# Substitutions in a minibinder against a leucine-rich repeat protein

The target is a leucine-rich repeat domain-containing protein.

Target sequence: MQEYDSLEILDISERTIRTLTDVIIPSHVKVLKCQKCKLKDLVGLPQQIQHVDCSFNLIKKMKGISNHSKLEVLTCDYNQIKRFNKGDLPQNVRVLSCVGNSLETLEGLPAKIRDLDVSDNNLKSFKGIPDVYKCTCTLNYIDSLLYLQGGICELWCSFNPINTKDHLPKSLKKIYHLK

Starting binder sequence: KKEELIDFLKKAYAILKGILESPENPREDKIQKMINFIQKSLKEFGVDTKKIKSLNEFVDELSKKTDDWKEYFSFALKLLEDYIELIEEKKKFD

Structure prediction before any mutation:
Amino acid sequence: MQEYDSLEILDISERTIRTLTDVIIPSHVKVLKCQKCKLKDLVGLPQQIQHVDCSFNLIKKMKGISNHSKLEVLTCDYNQIKRFNKGDLPQNVRVLSCVGNSLETLEGLPAKIRDLDVSDNNLKSFKGIPDVYKCTCTLNYIDSLLYLQGGICELWCSFNPINTKDHLPKSLKKIYHLK
Amino acid sequence: KKEELIDFLKKAYAILKGILESPENPREDKIQKMINFIQKSLKEFGVDTKKIKSLNEFVDELSKKTDDWKEYFSFALKLLEDYIELIEEKKKFD
Repeated sequence: MQEYDSLEILDISERTIRTLTDVIIPSHVKVLKCQKCKLKDLVGLPQQIQHVDCSFNLIKKMKGISNHSKLEVLTCDYNQIKRFNKGDLPQNVRVLSCVGNSLETLEGLPAKIRDLDVSDNNLKSFKGIPDVYKCTCTLNYIDSLLYLQGGICELWCSFNPINTKDHLPKSLKKIYHLK
Repeated sequence: KKEELIDFLKKAYAILKGILESPENPREDKIQKMINFIQKSLKEFGVDTKKIKSLNEFVDELSKKTDDWKEYFSFALKLLEDYIELIEEKKKFD
């Protein structure tokens, strides 16, 4: 018997599905929660998707969403991602949460990101960061404020070895730096 | 600056909880660094030194008695949650 959800939100979390091509996701679904599904990629998402939460999966390289032009919010916390290549994420992503991955660089991210959470990664600098409004990078290895762009308003950078205020953007209204 | 400490402790709680629920083994070095910084920050912001000392003793004692990282982190999460709640109550009345 086929599950059909007439709502725009579908939650298939904690189902061991390994690939989204093995489930039927109705084309009208705009919000998908697929936490703890042992996914290795996001191939199989409907084209109209706007929000995806794929946290707690086995993703090492983001595949399957490069052309999902309506995707605005992606949460992929606690996967195994080391970097995003240019074009891995569609251009209209505005909110990205990639907490608890293995990111070594912020290069390859789409330029329209406004809210970025990359806490608990392996970042050594902000190089490649888009012109974000808010950045949370708690528990990284960032040692300077270099590369932050002029649109940033709020920065959460606790537990980074930042020992200088050099390159502090004039746009910052809130900065949180506990060592 | 108790506000910064509270916000940090809430973020630390969320990260530790996420690591506990991770499909991978925990990042023990980052967790220990976070616990150490929390203890140091609580002391620096003038939180009850006796409670800071108790948290240190519990974490040290537990790590010596068990190889089960989940039990260790569940206990640390509970202690951290209790300290966040205490600090929030103190801020509310100060």

Every structure and binding outcome here is a computed prediction, and none has been measured.

## Leucine in place of Phe8

Does leucine in place of the binder's Phe8 reduce affinity for the target? No, predicted affinity increases. From helix 1, phenylalanine lies against the target's Ser158, Phe159 and Leu178. Leucine keeps Leu178 and trades the others for Trp156, so a somewhat smaller hydrophobic side chain may fit this patch better. This mutant becomes the baseline, the design to beat.

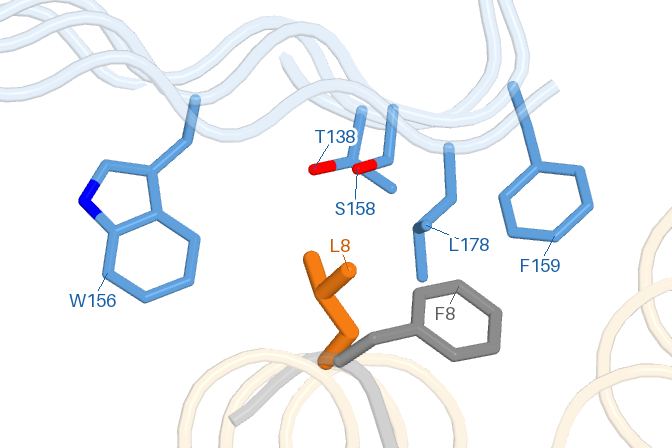
Leucine (orange) in place of Phe8 (gray), with target residues including Trp156, Phe159 and Leu178 in blue. These views use one predicted model apiece and draw its polar contacts as dashes; only those that persist from model to model count as bonds in the text.

## Arginine in place of Ala14

Does arginine in place of the binder's Ala14 damage binding? It does; predicted binding suffers. Both side chains only graze the target's Tyr78 from helix 1, so the contacts leave the decline unexplained. Alanine stays.

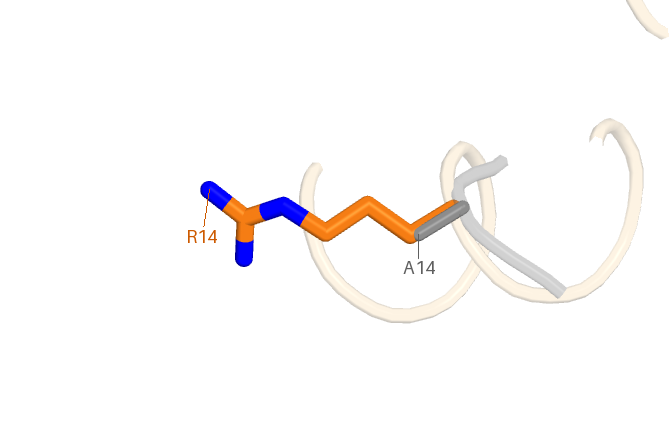
Arginine in place of Ala14, with no target residue close enough to draw.

## Glutamine in place of Lys11, histidine in place of Asn25

In the model, do glutamine in place of the binder's Lys11 and histidine in place of its Asn25 tighten or loosen the complex? They tighten it greatly. Lysine, on helix 1, forms a salt bridge with the target's Asp117. Glutamine instead hydrogen-bonds to the target's Thr138 and Ser158 and rests against Thr138 and Trp156. Its neutral amide, both donor and acceptor, plausibly suits those hydroxyl-bearing residues. Binder loop position 25 has no lasting target contact with either side chain.

The binder's Leu8, Met34 and Ile38 also gather on the target's Phe159, while Leu8 leaves target Trp156 and binder Lys33 leaves target Leu139. Neither substitution is tested alone, so the credit belongs to the pair, and both enter the baseline.

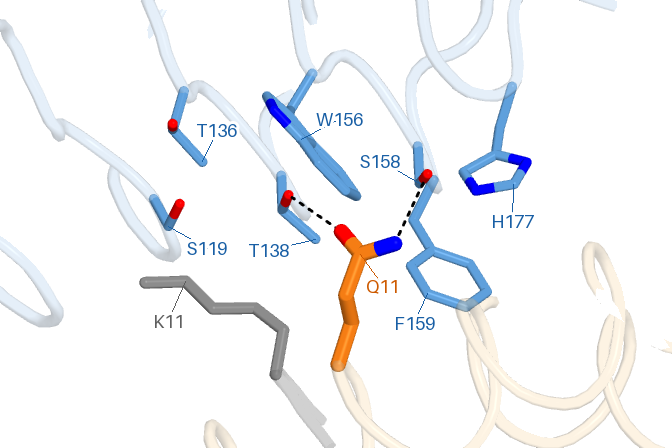
Glutamine in place of Lys11, with target residues including Thr138, Trp156 and Ser158.

## Arginine in place of Ala14

With Gln11 and His25 present, does arginine in place of the binder's Ala14 improve recognition of the target? No, predicted recognition worsens. Arginine now forms a salt bridge with the target's Asp117, but the binder's Gln11 loses its packing against target Thr138 and its hydrogen bond to Ser158. That may add to the cost, though arginine also fares worse beside Lys11. The baseline stands.

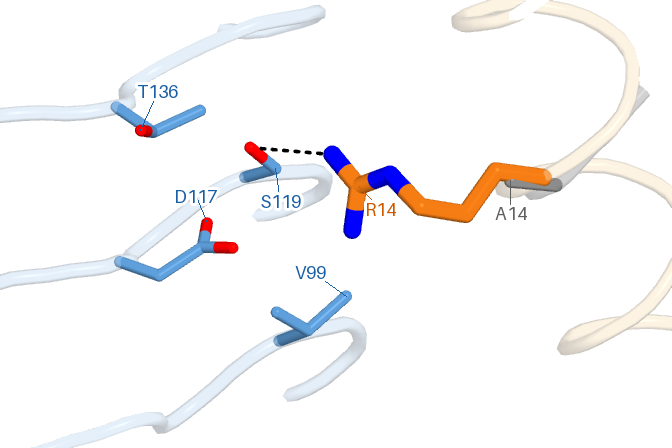
Arginine in place of Ala14, with the target's Val99, Asp117, Ser119 and Thr136.

## Histidine in place of Phe37

Is the mutant with histidine in place of the binder's Phe37 a weaker or stronger partner? Stronger, the model suggests. Either ring reaches from helix 2 to the target's Phe159, and the binder's Asp7 gains packing against target His177. A smaller, more polar ring may keep the useful contact while tolerating water better. His37 joins the baseline.

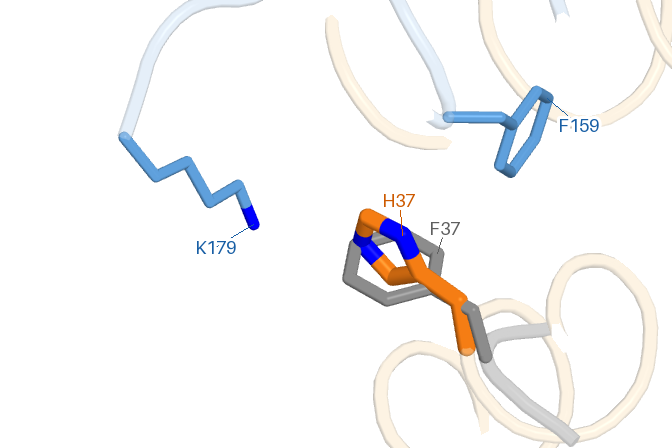
Histidine in place of Phe37, with the target's Phe159 and Lys179.

## Aspartate in place of Glu4, alanine in place of Ser22

What verdict would you give aspartate in place of the binder's Glu4 together with alanine in place of its Ser22? Unfavourable; predicted binding goes down. On helix 1, both acids touch the target's His177. In the loop, serine skims the target's Phe56 and Tyr78, whereas alanine settles against Tyr78, and binder Pro23 gains contact with target Leu58. These contacts neither explain the loss nor single out a cause. Both substitutions are dropped.

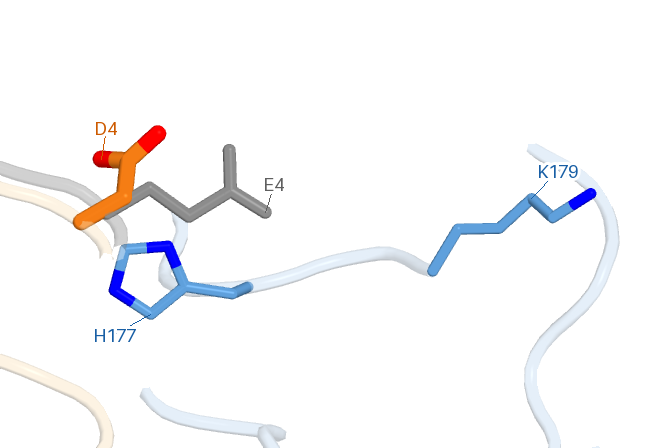
Aspartate in place of Glu4, with the target's His177 and Lys179.

## Arginine in place of Ala14

With His37 present, does arginine in place of the binder's Ala14 reduce affinity? Yes, predicted affinity decreases. Arginine bridges to the target's Asp117 and hydrogen-bonds to Ser119, and binder Ser22 meets target Tyr78. Yet binder Gln11 again loses its bond to target Ser158. Added polar contacts need not repay the cost of confining a long, charged side chain. Ala14 remains.

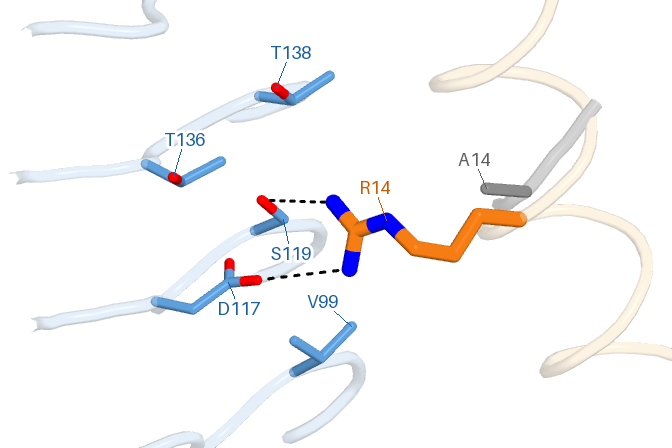
Arginine in place of Ala14, with target residues including Asp117, Ser119 and Thr138.

## Alanine in place of Ser22

Does alanine in place of the binder's Ser22, on its own, damage binding? It does; modelled binding suffers. Alanine presses against the target's Tyr78, and nearby contacts shift. Binder His25 meets target Tyr78 and hydrogen-bonds to Asp120, and binder Glu28 bonds to target Tyr141, but binder Arg27 loses its bond to target Asn122. Serine's hydroxyl may help hold the loop in a better arrangement, and the baseline keeps it.

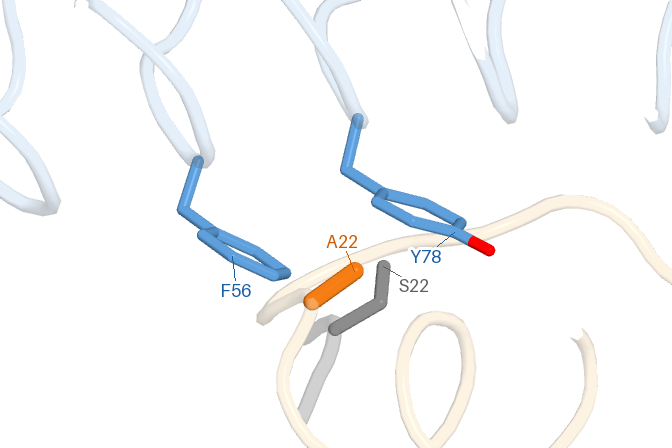
Alanine in place of Ser22, with the target's Phe56 and Tyr78.

## Asparagine in place of Asp7

In the model, does asparagine in place of the binder's Asp7 tighten or loosen the complex? It loosens it. Both helix 1 side chains touch and hydrogen-bond to the target's His177, but only aspartate also lies against Trp156. The lost packing or the lost negative charge could be responsible. Aspartate is retained.

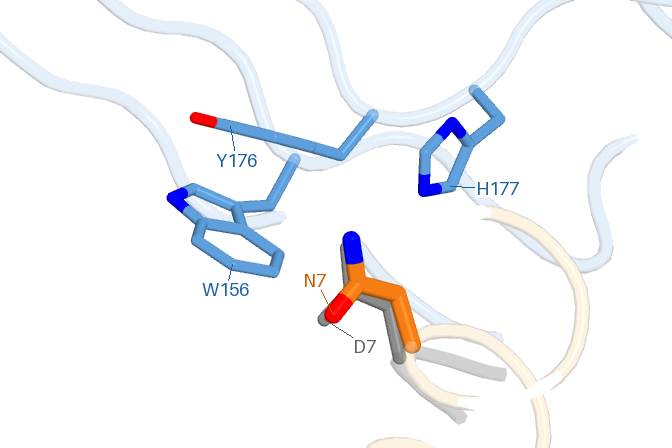
Asparagine in place of Asp7, with the target's Trp156, Tyr176 and His177.

## Leucine in place of Ile19

Does leucine in place of the binder's Ile19 improve recognition? No; predicted recognition is about the same. Isoleucine, on helix 1, brushes the target's Tyr78 and Asp120, while leucine sits more firmly against Tyr78. This position seems to accept either hydrophobic shape, and the baseline keeps Ile19.

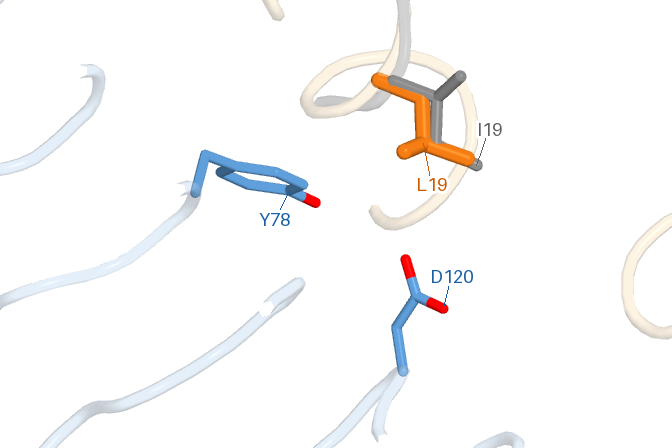
Leucine in place of Ile19, with the target's Tyr78 and Asp120.

## Aspartate in place of Glu4, arginine in place of Ala14

Is the mutant with aspartate in place of the binder's Glu4 and arginine in place of its Ala14 a weaker or stronger partner? Weaker, by prediction. Asp4 adds a hydrogen bond to the target's His177. Arg14 again engages target Asp117 and Ser119, while binder Gln11 loses its bond to target Ser158. Arginine alone already lowers predicted binding, so aspartate's own effect remains unknown. Neither is kept.

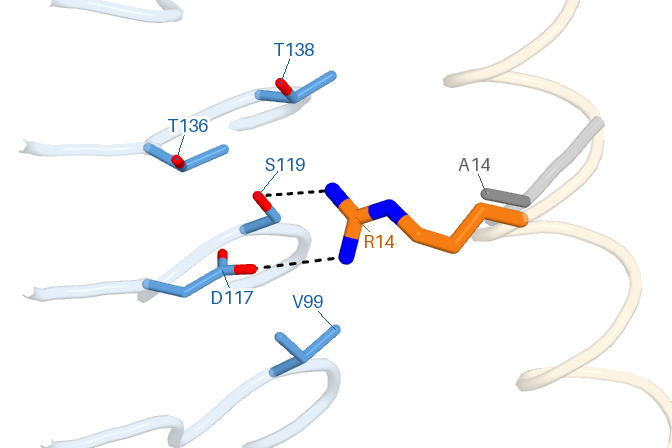
Arginine in place of Ala14, with target residues including Asp117 and Ser119.

## Valine in place of Lys90

What verdict would you give valine in place of the binder's Lys90? Unfavourable; computed binding goes down. Neither residue holds a contact with the target from helix 4. Binder Ala12 and Ser22 gain contacts with target Phe159 and Tyr78, respectively, which does not explain the decline. Valine's poorer fit to helices might matter indirectly. Lysine stays.

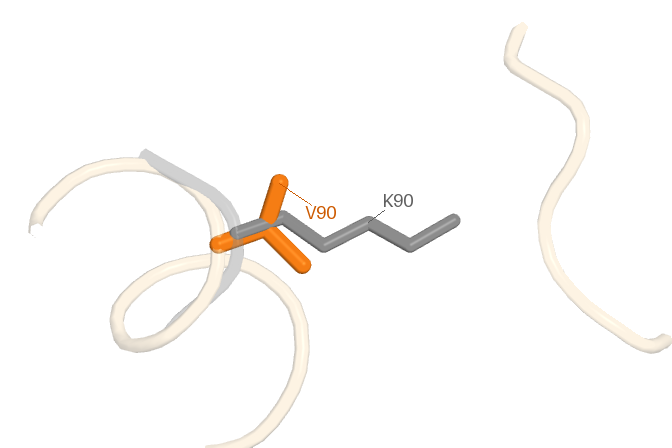
Valine in place of Lys90, with no target residue close enough to draw.

## Isoleucine in place of Lys30

Does isoleucine in place of the binder's Lys30 reduce affinity? Yes, predicted affinity falls sharply. Lysine, on helix 2, forms a salt bridge with the target's Asp120, hydrogen-bonds to the backbone of Asn121, and lies against Leu139 and Tyr141. Isoleucine can supply neither polar interaction, which probably explains why the model cannot place this mutant reliably. Lys30 is kept.

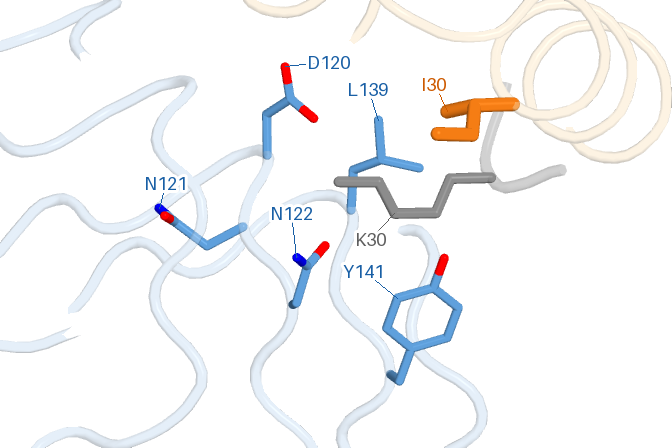
Isoleucine in place of Lys30, laid onto the baseline's pose, with target residues including Asp120, Asn121 and Tyr141.

## Isoleucine in place of Ala14

Does isoleucine in place of the binder's Ala14 damage binding? It does; expected binding suffers. Like alanine, isoleucine scarcely reaches the target's Tyr78, so the contacts offer no explanation. Since charged and hydrophobic replacements both fare worse, alanine's small size or its preference for helices may be what counts. The baseline is unchanged.

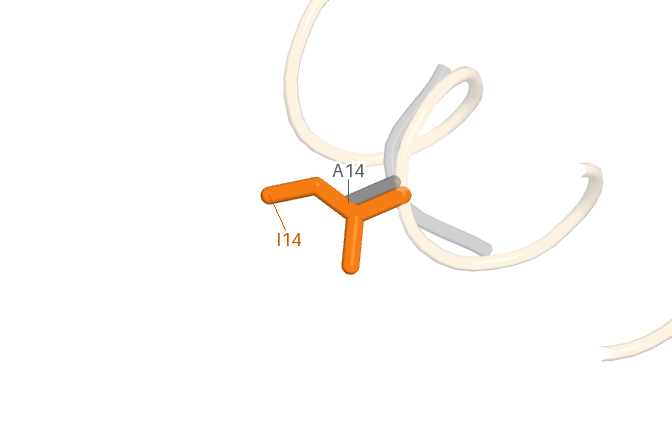
Isoleucine in place of Ala14, with no target residue close enough to draw.

## Asparagine in place of Ile15

In the model, does asparagine in place of the binder's Ile15 tighten or loosen the complex? It loosens it greatly. Isoleucine, on helix 1, covers the target's Asp120, Thr138 and Leu139, while asparagine keeps only Leu139. Binder Gln11 also loses target Trp156 and Ser158, and binder Ile38 loses target Phe159. A hydrophobic side chain here appears to seat its neighbours as well as itself. Isoleucine remains.

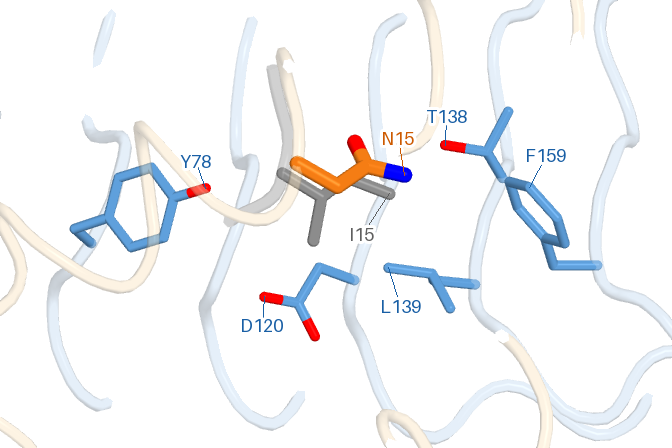
Asparagine in place of Ile15, with target residues including Asp120, Thr138 and Leu139.

## Valine in place of Leu8

Does valine in place of the binder's Leu8 improve recognition? No, predicted recognition is far worse. Leucine now touches the target's Phe159 and His177, whereas valine touches Phe159 and Leu178. Binder Asp7 loses its packing against target His177, and binder Gln11 its bond to target Ser158. Valine may be too short and phenylalanine too bulky, with leucine fitting between them. Leu8 stays.

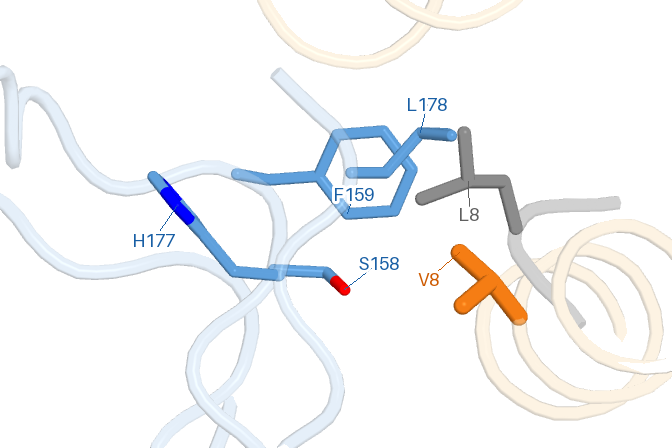
Valine in place of Leu8, with the target's Ser158, Phe159, His177 and Leu178.

## Phenylalanine in place of Lys30

Is the mutant with phenylalanine in place of the binder's Lys30 a weaker or stronger partner? Much weaker, by prediction. As with isoleucine, no dependable bound arrangement emerges. An aromatic ring apparently cannot replace lysine's charged tip beside the target's Asp120 and Asn121, and the baseline keeps lysine.

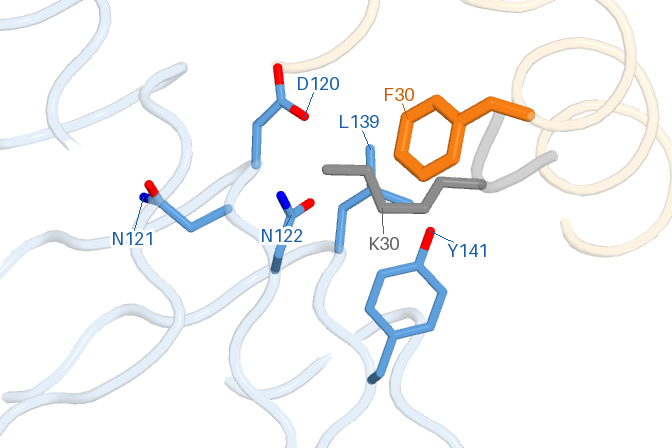
Phenylalanine in place of Lys30, laid onto the baseline's pose, with target residues including Asp120, Asn121 and Tyr141.

## The resulting design

The best design carries Leu8, Gln11, His25 and His37. It is predicted to bind far better than the starting binder, with a confidently modelled interface.

Final binder sequence: KKEELIDLLKQAYAILKGILESPEHPREDKIQKMINHIQKSLKEFGVDTKKIKSLNEFVDELSKKTDDWKEYFSFALKLLEDYIELIEEKKKFD

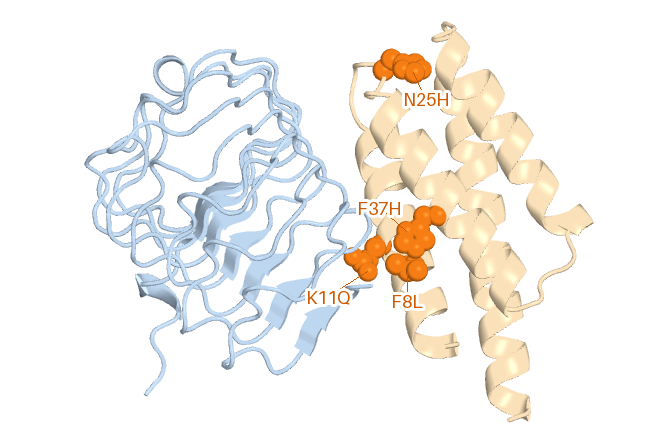
The final complex, with the target pale blue, the binder pale orange and side chains that differ from the start as orange spheres.

## What this target wants from a binder

The predictions favour an interface carried by the binder's first two helices. Position 30 wants lysine, reaching the target's Asp120 and the Asn121 backbone. Position 15 wants a hydrophobic residue such as isoleucine against target Thr138 and Leu139. Position 8 prefers leucine, which surrounds target Phe159 along with binder Met34, His37 and Ile38. Aspartate at position 7 suits target Trp156 and His177. Glutamine at position 11, tested only alongside His25, bonds to target Thr138 and Ser158.

The predictions most strongly disfavour hydrophobic replacements for the binder's Lys30, asparagine at 15 and valine at 8. They also argue against enlarging Ala14, neutralising Asp7, or putting alanine at 22 or valine at 90. A new salt bridge or extra packing does not by itself make a better design.